# Minibinder designs against a GNAT family N-acetyltransferase

The target is a GNAT family N-acetyltransferase from the Terrabacteria group.

Target sequence: MRHLGPDEWQIFRDVRLAALKESPHAFGSTWEHEQGRTEDEWRNAVVTRTRFVAESDGQAIGMASVGDTGSGRAGSVTSFWVHPRARGKGVGDALLLATVETARAAGYDELLLWVVEDNAHAQKLYDRHGFTRTGATQLVRPGDDRLEYEMSRTL

Starting binder sequence: DSESEEEEWEILEEMLNLAERIEEEGVKRGMSIRQIFQAIMDDEEFRRLVMRYFANSSSSSDDDDDSDDDEEEFEYRLRRLVRRIFHYILQ

Backbone model:
Amino acid sequence: MRHLGPDEWQIFRDVRLAALKESPHAFGSTWEHEQGRTEDEWRNAVVTRTRFVAESDGQAIGMASVGDTGSGRAGSVTSFWVHPRARGKGVGDALLLATVETARAAGYDELLLWVVEDNAHAQKLYDRHGFTRTGATQLVRPGDDRLEYEMSRTL
Amino acid sequence: DSESEEEEWEILEEMLNLAERIEEEGVKRGMSIRQIFQAIMDDEEFRRLVMRYFANSSSSSDDDDDSDDDEEEFEYRLRRLVRRIFHYILQ
Repeated sequence: MRHLGPDEWQIFRDVRLAALKESPHAFGSTWEHEQGRTEDEWRNAVVTRTRFVAESDGQAIGMASVGDTGSGRAGSVTSFWVHPRARGKGVGDALLLATVETARAAGYDELLLWVVEDNAHAQKLYDRHGFTRTGATQLVRPGDDRLEYEMSRTL
Repeated sequence: DSESEEEEWEILEEMLNLAERIEEEGVKRGMSIRQIFQAIMDDEEFRRLVMRYFANSSSSSDDDDDSDDDEEEFEYRLRRLVRRIFHYILQ
């Protein structure tokens, strides 16, 4: 797992756009919206959170991000995605562990995430890493008819 | 009713757009994520949208709203809403 630096915004852009195209139902944003982002917007995005990528043969095959929720003593995991060809090989576990270690080192008391209700694979992954549902739900995005569940773990 | 639901959706979209603009400006100024979160919480236009949003949602029968809701309850609901919106922004 590798933490992206500020000048690596193109690597983040490429993996983020690939994820949005491959799994449009798993994100609150869309490929169409984000492909129009400027360089300055991508440079901002790569540094607003700690962005991890998993690489194989110089190609990004997964990502995860972690950062402050903005309130309380909680961090959150966002932008979690593994390329279909890399699934079932421990990449998701390694990405999630990297976010947990980063959150613990940052001094958060808990780590939160949201998972789409029909993504049983991701829910099982989070479950084995100690996340449990908090009971909170919300739409994947305003105007969507799908729900996502909040899950949390202690750190 | 469907008119109330459409207005609620429009208000939520306006809140998201405004929060995105506040976040973008905060980043340009070098503000921390916590400072940006608080800036959204304190923005008067955003707070007016939230008041409309809560008033519109309260027209549902699920909230036993006394006319004397205290400021602490509003701030609690506001913080939870801003956390939801921040989730959409920080992806």

All structures and binding outcomes described here were computed, and none was measured.

## 1. F37Y

F37Y, in binder helix 2, left predicted affinity essentially unchanged. Both rings rested against target G70 and S71, and the added hydroxyl found no partner. The starting design remained the current lead.

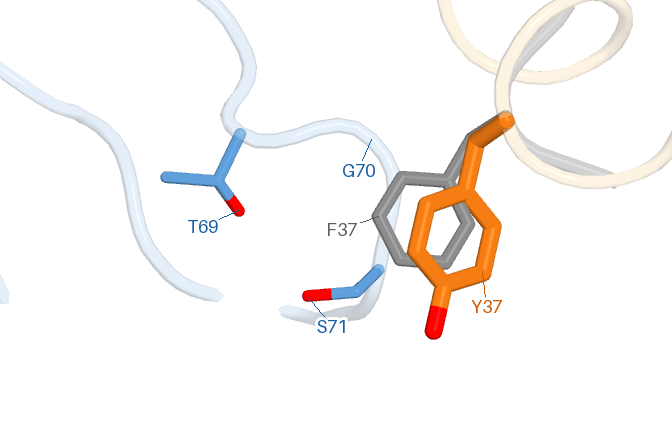
F37Y beside target T69, G70 and S71, with the old side chain in gray, the new one in orange and target residues in blue. Throughout, dashed lines are the polar contacts of just the one model drawn; some don't hold up in repeat predictions, and the text doesn't count them.

## 2. Y88W

Predicted affinity increased with Y88W, in helix 4. Tyrosine had packed against target V140, R141 and P142 and hydrogen-bonded to the L139 backbone. Tryptophan kept these contacts, reached Q138 and added a bond to the V140 backbone, suggesting that the larger ring suited this loop. This design became the current lead.

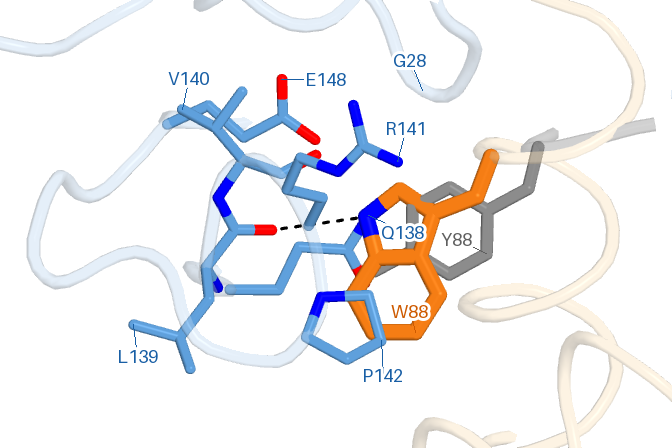
Y88W with target Q138, L139, V140, R141 and P142.

## 3. L12V and F37Q

Combining L12V in helix 1 with F37Q was inferior by the score. L12 had touched target P142, and F37 had covered G70 and S71. No reliable pose emerged, so the lost hydrophobic bulk was only a possible cause, and neither edit could be singled out.

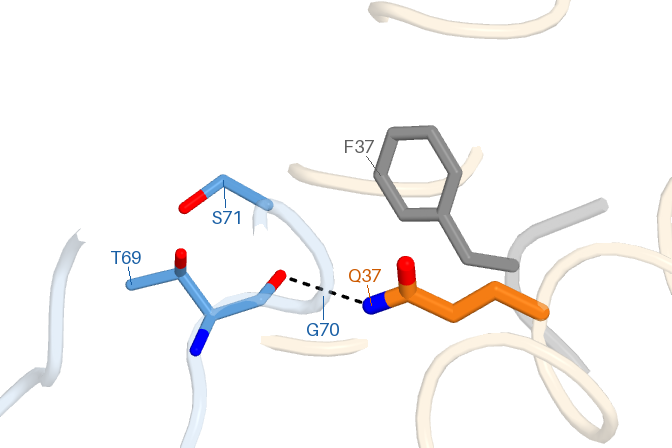
F37Q near target T69, G70 and S71.

## 4. W88L

W88L decreased predicted affinity, and the binder could not be placed with confidence. Leucine lacks both the broad ring that had lain along target Q138 to P142 and a side-chain hydrogen-bond donor, either of which may have mattered. W88 stayed.

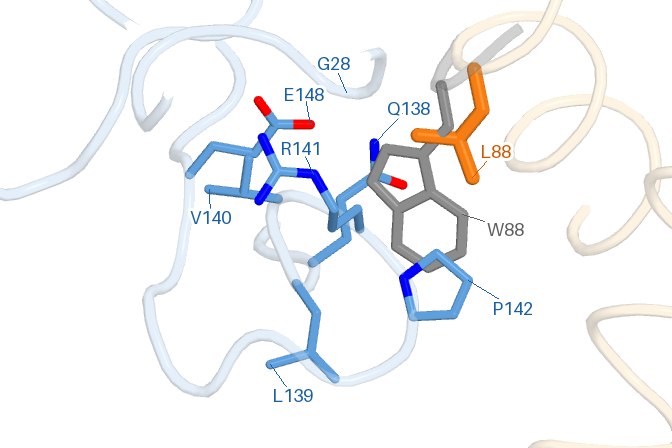
W88L alongside target Q138 through P142.

## 5. E23L

The design with E23L, in helix 1, was superior by the score and became the current lead. Neither residue touched the target consistently, so any benefit was probably indirect, perhaps from a steadier helix. Elsewhere, the side chain of binder W9 bonded to the target P142 backbone and the backbone of binder E24 to target N44, although E24 also approached the like-charged E41.

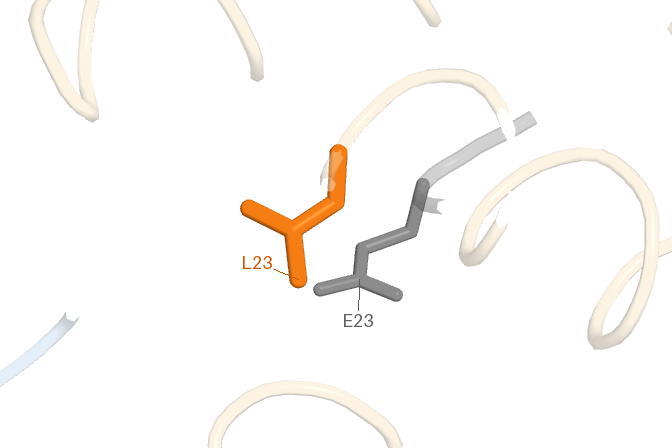
E23L, with no target residue close enough to be drawn.

## 6. F37W

With F37W, predicted affinity decreased. Tryptophan still covered target G70 and S71, but binder R34 lost its packing against D68 and G70, and binder V27 lost target T48. The bulkier ring may have displaced its neighbors, so F37 was kept.

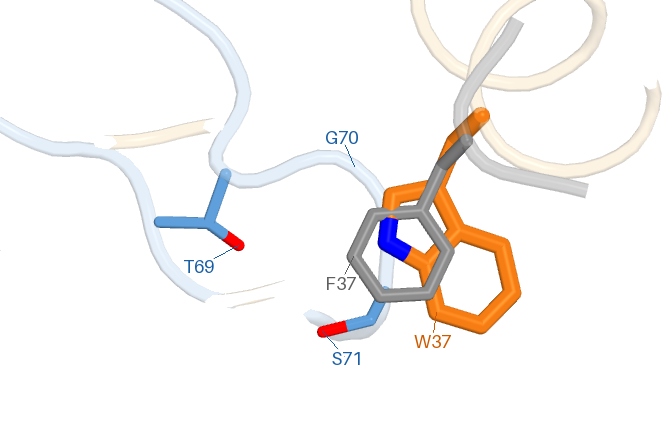
F37W against target T69, G70 and S71.

## 7. R34T

R34T, in helix 2, scored about level with the current lead and was not adopted. Arginine had formed a salt bridge with target D68, packed against D68, G70 and S71, and bonded to the G72 backbone. Threonine made only a hydrogen bond to D68, which suggested that the salt bridge was dispensable.

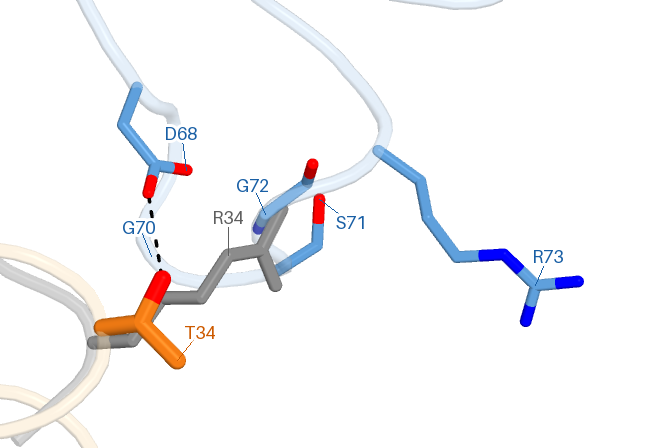
R34T with target D68, G70, S71 and G72.

## 8. E24K, F37L and L90Y

Together, E24K in helix 1, F37L in helix 2 and L90Y in helix 4 decreased predicted affinity sharply. K24 turned a like-charge pairing with target E41 into a salt bridge, and Y90 packed against T48, R49 and T78, which leucine had only grazed. However, L37 scarcely reached G70, and binder I33 and R34 stopped packing on D68. A loosened helix 2 may have outweighed the gains, but no edit was tested alone.

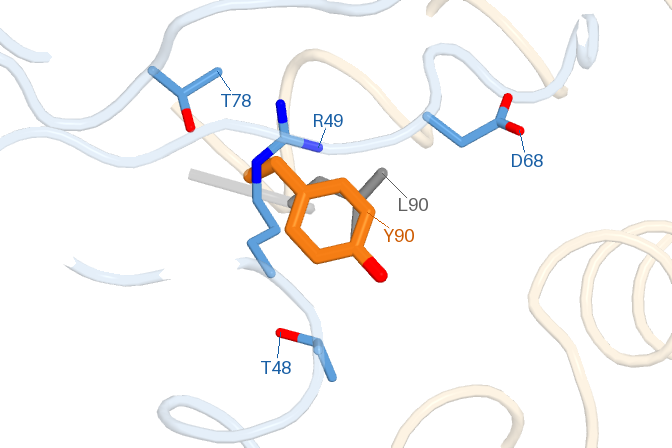
L90Y among target T48, R49, D68 and T78.

## 9. E20R

Predicted affinity held steady with E20R, in helix 1. Glutamate had formed a salt bridge with target R37, whereas arginine merely brushed target G28. That ion pair apparently contributed little, and the current lead stood.

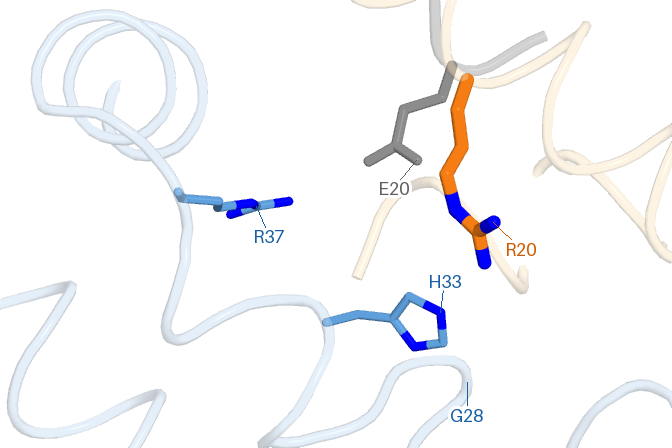
E20R near target G28, H33 and R37.

## 10. R84A and F86D

The helix 4 pair R84A and F86D was far inferior by the score and gave no trustworthy pose. R84 had made only marginal contact with target Q138, while F86 had packed against T69 and G70. Replacing that ring with a negative charge near target D68 was a plausible cause, though the two edits were not separated.

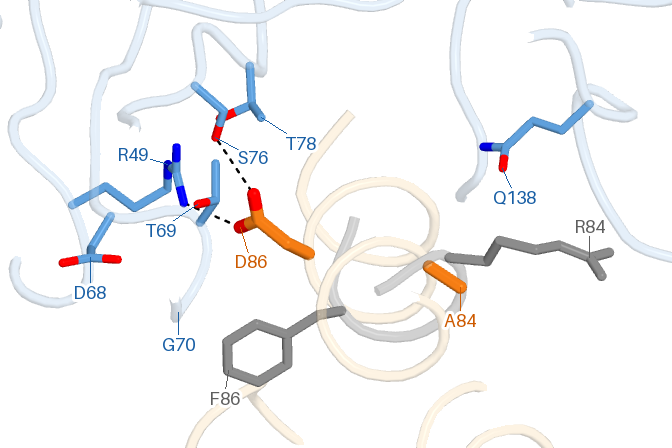
F86D and R84A with target D68, T69, G70 and Q138.

## 11. Q91L

Q91L, at the binder's C-terminus, made no clear difference to predicted affinity. Glutamine had bonded through its backbone to target R51 and S79. Leucine bonded similarly to R51 and T78 and added packing against target R16 and R37, but these contacts brought no net gain. Q91 stayed.

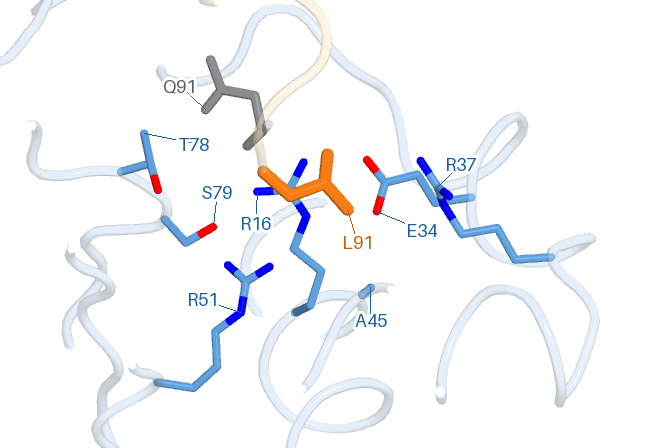
Q91L with target R16, R37, R51, T78 and S79.

## 12. E13L

The design carrying E13L, in helix 1, roughly tied with the current lead and was set aside. Neither side chain had a lasting contact with the target. Exchanging glutamate for leucine was therefore no general recipe for this helix.

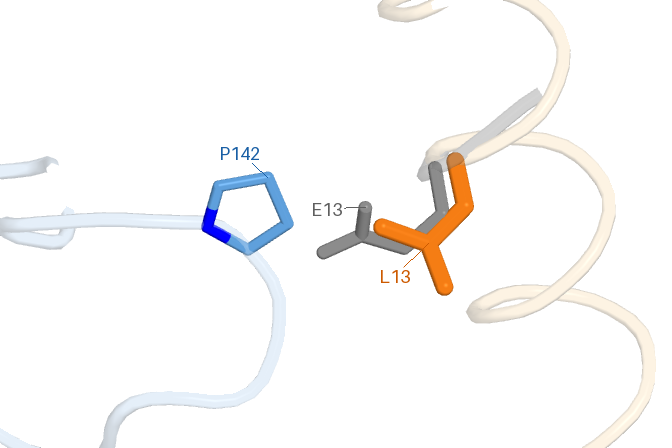
E13L near target P142.

## 13. Q91R

Q91R lowered predicted affinity and was dropped. The backbone bonds to target R51 and S79 disappeared, leaving only glancing contacts with those residues and with R16, S29 and T78. A long, positive side chain was probably a poor match for a site already lined with arginines.

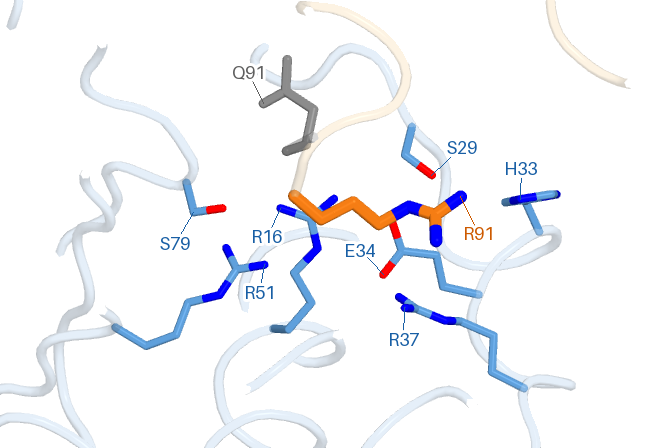
Q91R among target R16, S29, R37, R51 and S79.

## 14. L90V

L90V produced no appreciable change in predicted affinity. Leucine had sat loosely among target T48, R49, R51, D68 and T78, and valine packed against R49 alone. Neither aliphatic residue seemed to make much use of this site, and the current lead was retained.

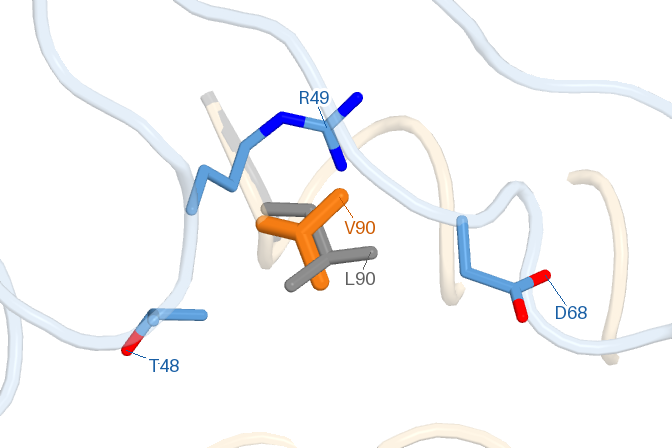
L90V beside target T48, R49 and D68.

## 15. W9G and L90F

Pairing W9G in helix 1 with L90F increased predicted affinity. Glycine gave up tryptophan's packing against target P142 and G143 and its bond to the P142 backbone. F90 packed against R49 and T78 and bonded through its backbone to T78 and S79, while binder R79 reached target S71. Firmer seating of the end of helix 4 was a plausible explanation, although neither edit was isolated. Both entered the current lead.

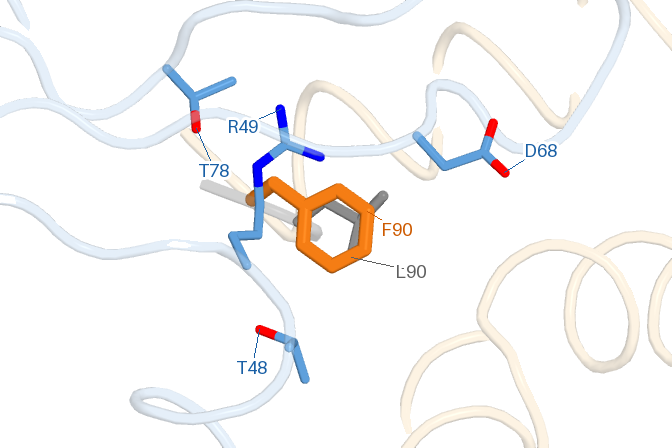
L90F with target T48, R49, D68 and T78.

## 16. L16K, R84Q and Q91N

The combination of L16K in helix 1, R84Q in helix 4 and Q91N was superior by the score, and all three were kept. K16 preserved leucine's contact with target P142, and Q84 packed against Q138, which arginine had only skimmed.

N91 retained glutamine's backbone bond to target R16. Its side chain bonded to the backbones of target A26 and S79 and packed against F27 and T78, and its backbone paired with that of G28. The shorter amide appeared to fit closely, but the gain belonged to the three edits jointly.

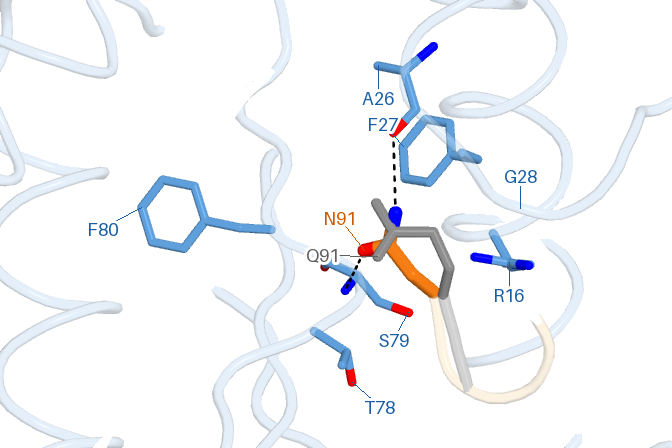
Q91N with target R16, A26, F27, G28, T78 and S79.

## What the predictions favor

The best design was the one from section 16, carrying W9G, L16K, E23L, R84Q, Y88W, L90F and Q91N. It was far superior to the starting design by the score, and its interface was modelled with confidence.

Final binder sequence: DSESEEEEGEILEEMKNLAERILEEGVKRGMSIRQIFQAIMDDEEFRRLVMRYFANSSSSSDDDDDSDDDEEEFEYRLRRLVRQIFHWIFN

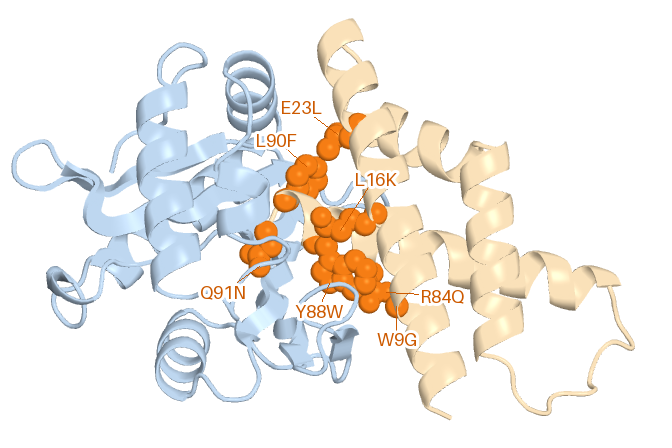
The final complex, with the target in pale blue, the binder in pale orange and side chains that differ from the start as orange spheres.

Helix 4 and the C-terminus carried much of the modelled interface. The clearest preference was for tryptophan at binder position 88, spanning target L139 to P142 and bonding to its backbone. Neighboring H87 packed against target W114 and bonded to E148, but was never varied. The predictions also favored F90 against target T48, R49 and T78, a short amide at 91 among the target's backbone groups, and Q84 against Q138, though these three arrived only in combinations.

On helix 2, position 37 suited phenylalanine or tyrosine over target G70 and S71, while either arginine or threonine at 34 could engage D68. On helix 1, L23 helped without a steady target contact, and W9 could be spared alongside L90F.

The predictions argued against leucine at 88, tryptophan at 37 and arginine at 91. Removing the ring at 37 or 86 also looked risky, on the weaker evidence of combined edits. Salt bridges were a poor guide, since those at binder positions 20 and 34 were lost at no clear cost in predicted affinity.